# Design review: a minibinder against a DUF4325 domain-containing protein

The starting design is a 63-residue minibinder that rests two helices against a DUF4325 domain-containing protein from Pseudomonadota. All structures and binding effects described here are computational predictions, with no experimental measurement behind them.

Target sequence: MLHRLIEHSGGQTVLSGAIPGRKVLSALIAATPSMEAPAPAFLDFDGIEVATASFLREAVIGFRDYARQSLPNVYPVVANTVPAVAEELDFFVRARGDVIWSCDLDAKNQVVGARLIGDLDPAQRSTFNAVIELGAITAPELAARFADQGIGPTAWNNRLSALATKGLLVERKQGKSKSFSPLLEIA

Starting design: SDPAYEDIRQLLARAQSMQAAGTKLHSARVILEQIVGRAKRMRKTSPQPEIFDAVRREAAALL

Modelled complex:
């Protein structure tokens, strides 16, 4: 699904303030149905020139957190940001130790340039990169593959689950274990 | 040249255009305030912090 922020802002190209951010958040929630399977929900910044940290906190991070709590199959992704918006979001989320998926959408609305905005700590980065490289995987499989690190399946599951809570990995049930896969493919 | 500095110059030109047209003055102020904040951040890691200090002062003068 795709939400054009220029439409939710009433045509405003400069998005500022916590109150306008909460109004956009409410509109996003109202416009987002529950999903039967995991899928990205693109927050499309096409036409947006500038967004402030207070707006981004309320609208973007607020929607990601809402989805993780209340819409488990909805995975918000920031799309089509110009450098001014991407840099402001990056600065804001790094200050909080947070990370969110970003991409562009081509003329056919296909994902290109998938990347993370923000920064992961070394353990999270290594875990995320392993899932990107290996595809869908479980904590026991990571523990077996990286047995020389002395990290057990419980610790791997905690790392994977933390990434899923940030909306970076999709969590699925697989037998006794949870399977984790990347939300987007990094080409 | 420094891509971050060039991005800031483009934002400054955009804010000045809005001011000159007399429209979207609130948006121009938001852009100018973001330039000030961004220049303060970029100077910390730049080999040429003086270019960011100068553009910060330019933006502040237009507020």
């Amino acid at each position: 699904m795709l939400h054009r922020l220029i439409e939710h802002s009433g045509g405003q190209t400069v998005l500022s303030g916590a109150i306008p951010g909460r109004k956009v958040l409410s509109a996003l929630i109202a416009a987002t149905p529950s999903m039967e399977a995991p899928a990205p929900a693109f927050l499309d910044f096409d036409g947006i020139e500038v967004a402030t940290a207070s707006f981004l906190r309320e609208a973007v991070i607020g929607f990601r957190d809402y989805a993780r709590q209340s819409l488990p199959n909805v995975y918000p992704v920031v799309a089509n940001t110009v450098p001014a918006v991407a840099e402001e979001l990056d600065f804001f989320v790094r200050a909080r130790g947070d990370v969110i998926w970003s991409c562009d959408l081509d003329a056919k609305n296909q994902v290109v340039g998938a990347r993370l905005i923000g920064d992961l700590d070394p353990a999270q980065r290594s875990t995320f990169n392993a899932v990107i490289e290996l595809g869908a995987i479980t904590a026991p499989e990571l523990a077996a593959r990286f047995a020389d690190q002395g990290i057990g399946p419980t610790a791997w599951n905690n790392r994977l689950s933390a990434l899923a809570t940030k909306g970076l990995l999709v969590e699925r049930k697989q037998g006794k274990s949870k399977s984790f896969s990347p939300l987007l493919e990094i080409a | 040249s420094d891509p971050a500095y060039e991005d800031i110059r483009q934002l400054l030109a955009r804010a000045q255009s809005m001011q000159a047209a007399g429209t979207k003055l609130h948006s121009a102020r938001v852009i100018l305030e973001q330039i000030v904040g961004r220049a303060k951040r970029m100077r910390k890691t730049s080999p040429q912090p003086e270019i960011f200090d100068a553009v910060r002062r330019e933006a502040a003068a237009l507020l």

On the binder's first helix, D7 and L11 lie against target P83 and A84, respectively, and R14 forms a salt bridge with target E49. On the second, S27, V30 and I31 gather around target loop residue V14, while Q34 hydrogen-bonds to the backbone of target A51. Farther along, binder R38, R41 and M42 face the helical stretch of the target that carries A84, E87, E88 and F91.

Each step mutates the binder and is compared with the baseline, meaning the best design up to that point.

## 1. R14E

R14E brings a large predicted loss. The arginine pairs with target E49, whereas glutamate would set one negative charge against another. That repulsion plausibly explains why the variant cannot be placed reliably on the target.

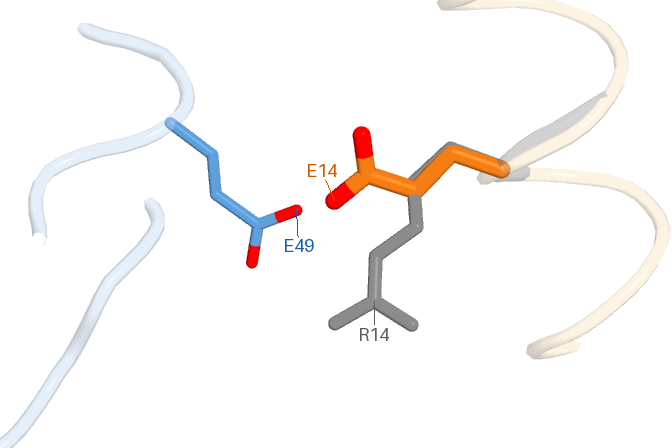
R14E is laid onto the baseline pose near target E49, with the old side chain gray, the new one orange and the target residue blue. Each close-up shows one of several predicted models, with close polar atoms joined by dashes; some don't hold up in repeat predictions, and the text doesn't count them.

## 2. D7E/R38D

With D7E/R38D, predicted binding is far weaker. In the baseline, D7 touches target P83, while R38 lies against target A84 and E87 and hydrogen-bonds to the A84 backbone. The variant has no dependable binding geometry. An aspartate facing acidic E87 is a likely cause, although the two mutations are not separated.

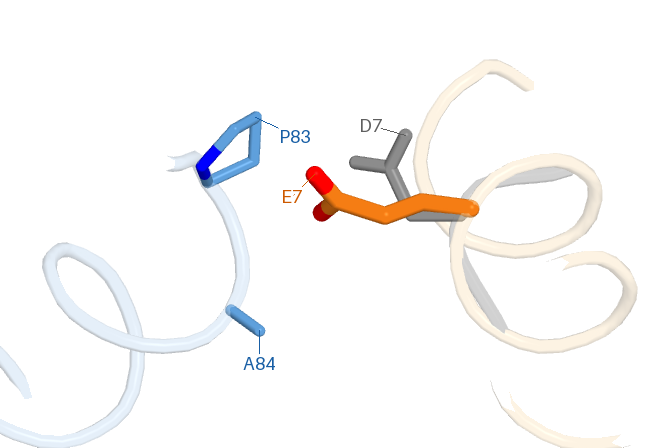
D7E is overlaid on the baseline pose beside target P83 and A84.

## 3. R14V

R14V is strongly disfavored by the calculation. Valine cannot form the salt bridge to target E49, and the binder's placement again becomes uncertain. Since a neutral replacement also fares badly, losing arginine's reach and charge appears costly even without repulsion.

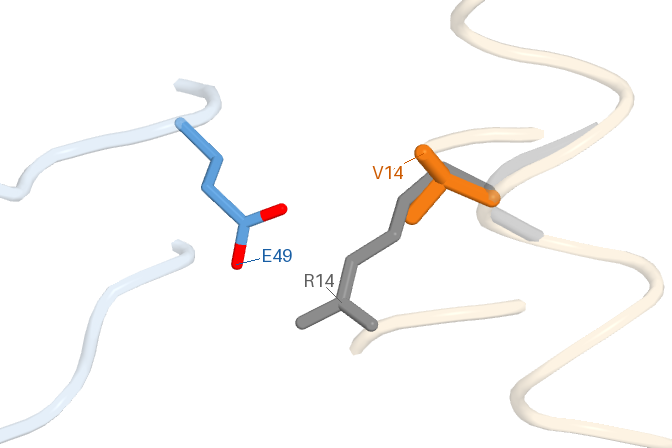
R14V is superimposed on the baseline pose next to target E49.

## 4. S27D

S27D gives a large predicted gain and becomes the baseline. Both serine and aspartate rest against target V14, and binder R14 now adds close packing to its salt bridge with target E49. The binder may seat slightly differently, but these contacts do not explain the size of the gain.

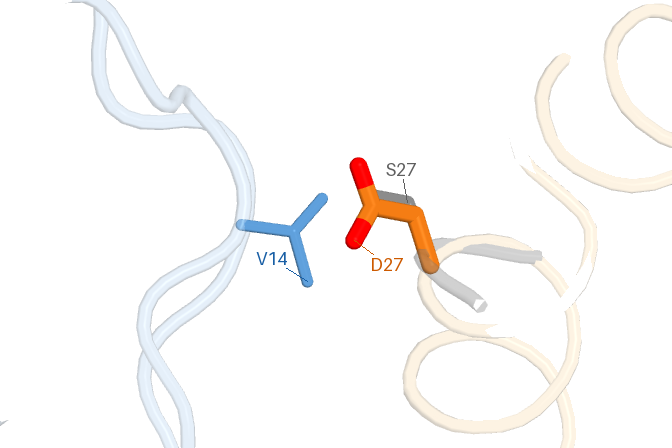
S27D is shown beside target V14.

## 5. L32A/Q34R/K40E/M42Q

The modelled interaction gets much weaker with L32A/Q34R/K40E/M42Q. R34 forms a salt bridge with target E88 and touches target V50 and T52, but gives up glutamine's hydrogen bond to the target A51 backbone. Q42 only grazes target E87, where methionine makes fuller contact. Binder positions 32 and 40 have no persistent partner on the target, so any effect there is probably through folding or overall charge.

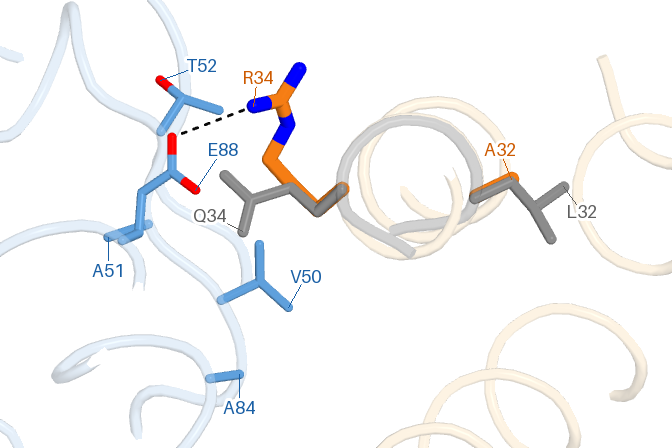
Q34R and L32A are shown with target V50, A51, T52, A84 and E88.

## 6. D27S/Q34Y

D27S/Q34Y is inferior by the score. Y34 trades the bond to target A51 for hydrogen bonds to target E87 and the A84 backbone. Meanwhile, binder I31 loses target V50 and binder M42 loses target E87. S27 still touches target V14, but step 4 suggests that removing the aspartate contributes to the loss.

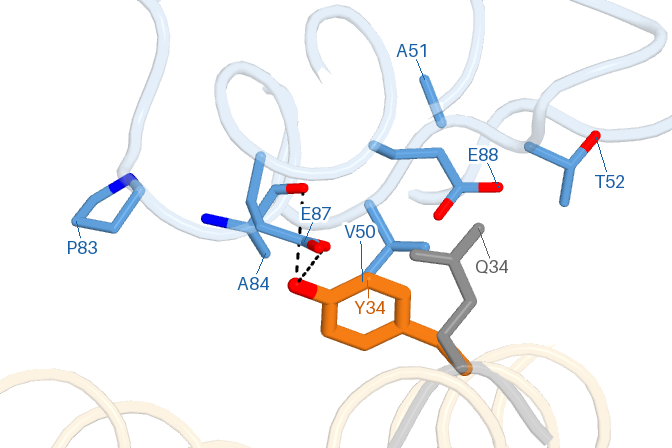
Q34Y is shown among target V50, A51, T52, P83, A84, E87 and E88.

## 7. M18W

M18W leaves predicted binding essentially unchanged and is not carried forward. Methionine only brushes target V14 and E49, while tryptophan settles against V14. Binder L11 gains contact with target V50 as binder R38 loses target E87, changes that may offset each other.

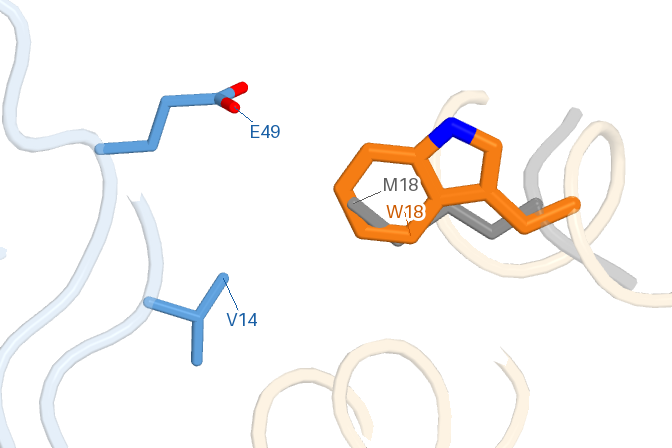
M18W is shown near target V14 and E49.

## 8. M18L/Q34Y

M18L/Q34Y is favored by the calculation and becomes the baseline. L18 makes no lasting target contact. Y34 lies against target V50, A84 and E88, with the same hydrogen bonds and the same losses nearby as in step 6. The different outcome may reflect keeping D27, adding the helix-friendly L18, or both, so tyrosine alone cannot take the credit.

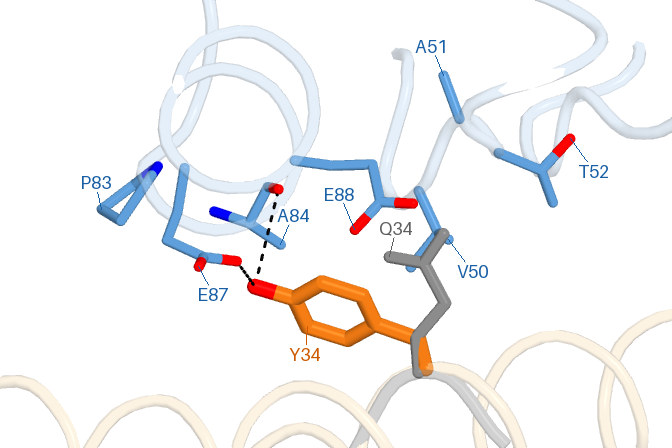
Q34Y appears with target V50, A51, T52, P83, A84, E87 and E88.

## 9. D7H/Y34Q/R38Q/M42Y

Predicted binding is stronger with D7H/Y34Q/R38Q/M42Y, and all four mutations enter the baseline. H7 spreads over target V82, P83 and A84, where aspartate hardly reaches P83. Q34 gives up tyrosine's hydrogen bonds and sits against target T52 and E88.

Q38 keeps arginine's contact with target E87 and adds hydrogen bonds to target E88 and the A84 backbone, a role suited to its amide. Y42 reaches target E87, and binder L11 and I31 both pick up target V50. The gain plausibly comes from this broader fit, with no single mutation isolated.

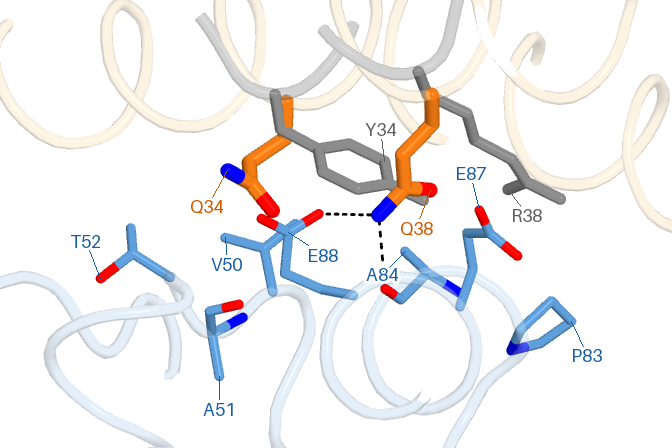
Y34Q and R38Q are shown with target V50, A51, T52, P83, A84, E87 and E88.

## 10. L11A/H26N/V30A/Y42K

L11A/H26N/V30A/Y42K is far inferior by the score, and its position on the target is unresolved. In the baseline, L11 covers target V50, V30 meets target V14 and S16, Y42 rests on target E87, and H26 skims target S16. Trimming two hydrophobic side chains to alanine probably removes useful packing, though losing the tyrosine ring may also matter.

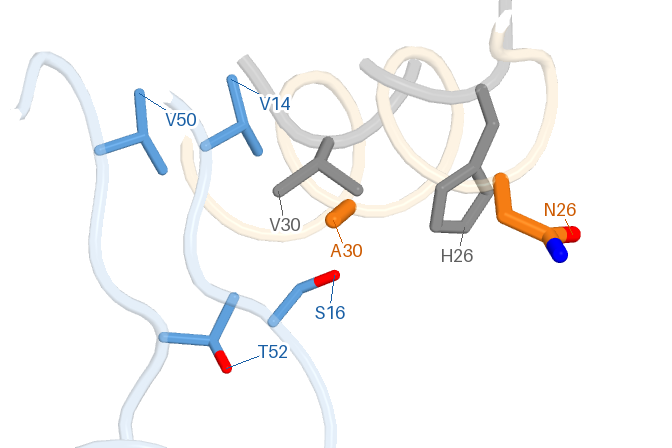
V30A and H26N are shown with target V14, S16, V50 and T52.

## 11. L11I/V30L/R41K/Y42F

A large predicted loss follows L11I/V30L/R41K/Y42F. No trustworthy binding arrangement emerges, so the new contacts are unknown. Lysine may fail to reproduce R41, whose broad guanidinium group bridges target E87 and E88 while the side chain lies against target F91. The other mutations reshape the side chains facing target V50 and V14 and remove a hydroxyl near target E87. Even conservative substitutions can be costly together.

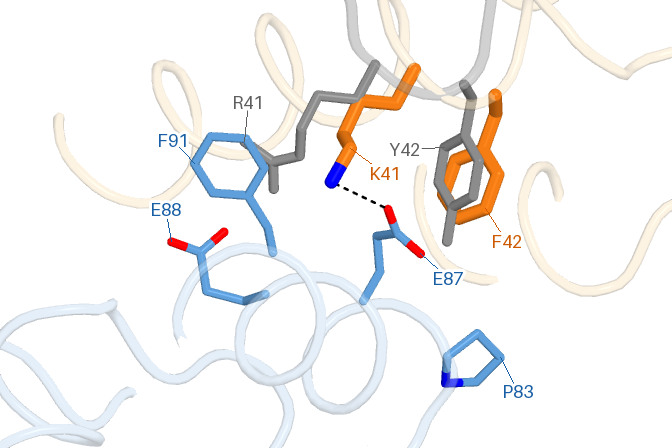
R41K and Y42F are shown with target P83, E87, E88 and F91.

## 12. L11F

L11F makes the modelled interaction much weaker. Phenylalanine keeps leucine's contact with target V50 and also reaches target A84. However, binder H7 loses target V82, Q38 loses its packing against target A84, and Q34 swaps packing for a hydrogen bond at target E88. The larger ring seems to crowd its neighbors.

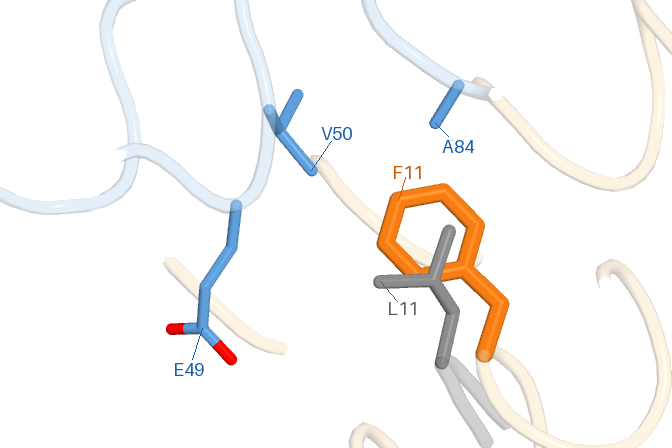
L11F is shown beside target E49, V50 and A84.

## 13. H7D/Q34R/Q38R/Y42Q

The calculation disfavors H7D/Q34R/Q38R/Y42Q. D7 retains only target P83, R38 lacks glutamine's hydrogen bonds to target A84 and E88, and Q42 scarcely meets target E87. R34 adds a salt bridge to target E88, but charge pairing apparently does not make up for the lost fit.

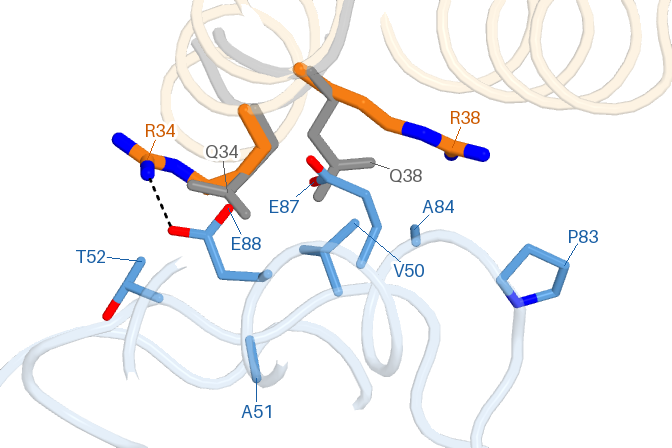
Q34R and Q38R are shown among target V50, A51, T52, P83, A84, E87 and E88.

## 14. H7I

Predicted binding is far weaker with H7I. Isoleucine keeps target P83 and A84 but exchanges V82 for E87. Binder L11 shifts from target V50 to A84, R14 loses its packing against target E49, and I31 leaves target V14. Replacing a flat ring with a branched side chain may displace both helices.

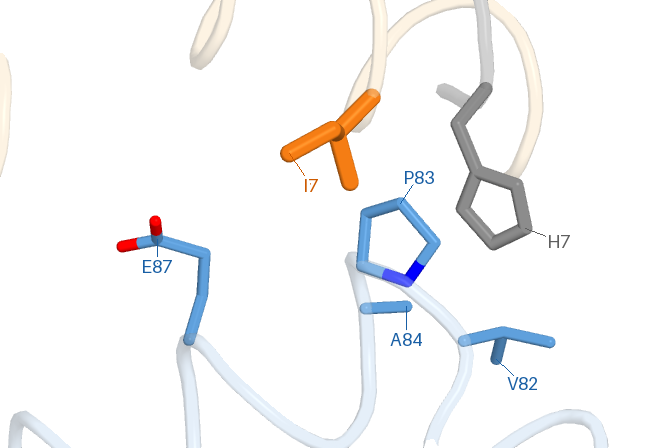
H7I is shown with target V82, P83, A84 and E87.

## 15. H26N

H26N is about level by the score, so the baseline keeps histidine. A faint contact with target S16 disappears, as does the packing of binder Q34 against target E88. Position 26 looks peripheral, which suggests that the other mutations drive the loss in step 10.

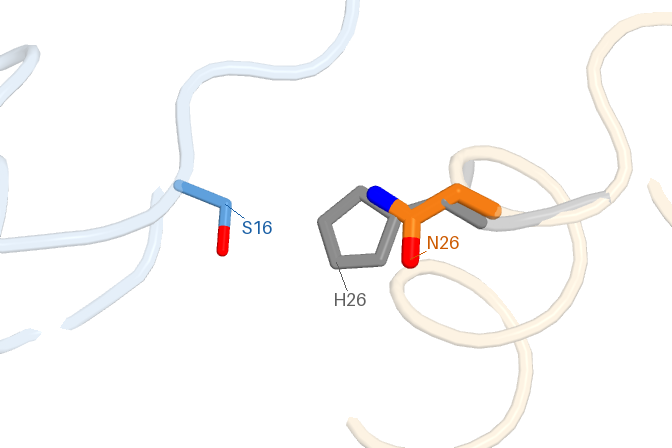
H26N is shown near target S16.

## 16. R14L/D27S

R14L/D27S produces a large predicted loss. L14 still touches target E49 but cannot form a salt bridge, and S27 stays against target V14. Binder Q34 also replaces I31 at target V50. Both mutations probably contribute, given the single changes in steps 1, 3 and 4.

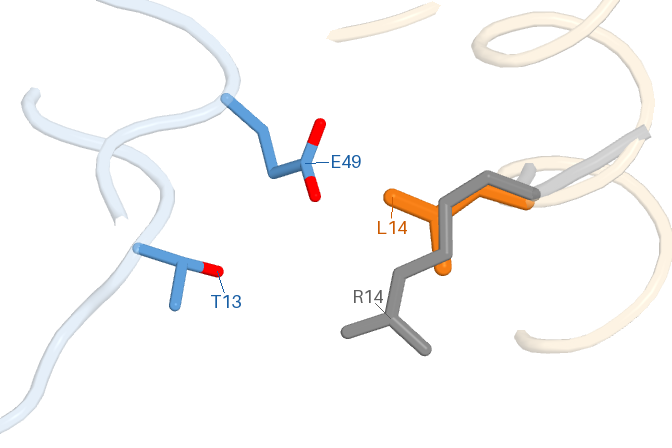
R14L is shown beside target T13 and E49.

## 17. Q34Y

Q34Y alone is far inferior by the score. The side chain leaves target T52 and E88 for V50 and A84, and hydrogen-bonds to the A84 backbone, while binder Q38 loses its own bond there. Binder H7 and Y42 gain hydrogen bonds, but H7 loses target V82 and I31 loses target V50. Tyrosine is tolerated alongside R38 in step 8, so competition with Q38 may explain its cost here.

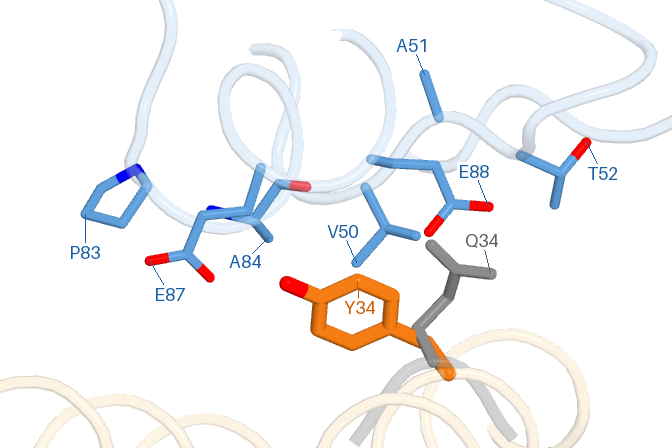
Q34Y is drawn with target V50, A51, T52, P83, A84, E87 and E88.

## The best design

The design from step 9 ranks highest, carrying D7H/M18L/S27D/R38Q/M42Y relative to the start. Its predicted binding is far stronger than the starting design's, and its interface is modelled with confidence.

Final design: SDPAYEHIRQLLARAQSLQAAGTKLHDARVILEQIVGQAKRYRKTSPQPEIFDAVRREAAALL

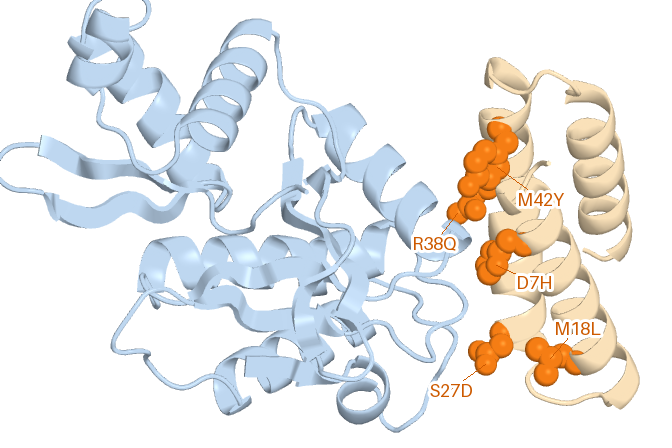
The final complex shows the target in pale blue and the binder in pale orange, with side chains that differ from the start as orange spheres.

## What this target wants from a binder

At the target's loops, the predictions favor arginine at binder position 14 to pair with target E49, and aspartate over serine at 27, although the reason for the latter is unclear. They also favor medium-sized aliphatic side chains over target V14 and V50, supplied by L11, V30 and I31. Of these three, only L11 is tested alone, and I31 is never varied.

Toward the target's helix, the preferred combination has H7 across target V82 to A84, glutamines at 34 and 38, R41 bridging target E87 and E88, and Y42 against target E87. Single mutations support H7 and Q34, whereas the evidence for 38, 41 and 42 comes from grouped changes. Binder positions 18 and 26 appear more tolerant.

The predictions argue against replacing R14, adding bulk at 11, placing isoleucine at 7, or combining Y34 with Q38, and probably against an acid at 38. They favor side chains that leave their neighbors' contacts intact, since a new salt bridge or hydrogen bond often accompanies weaker predicted binding when the surrounding fit is disturbed.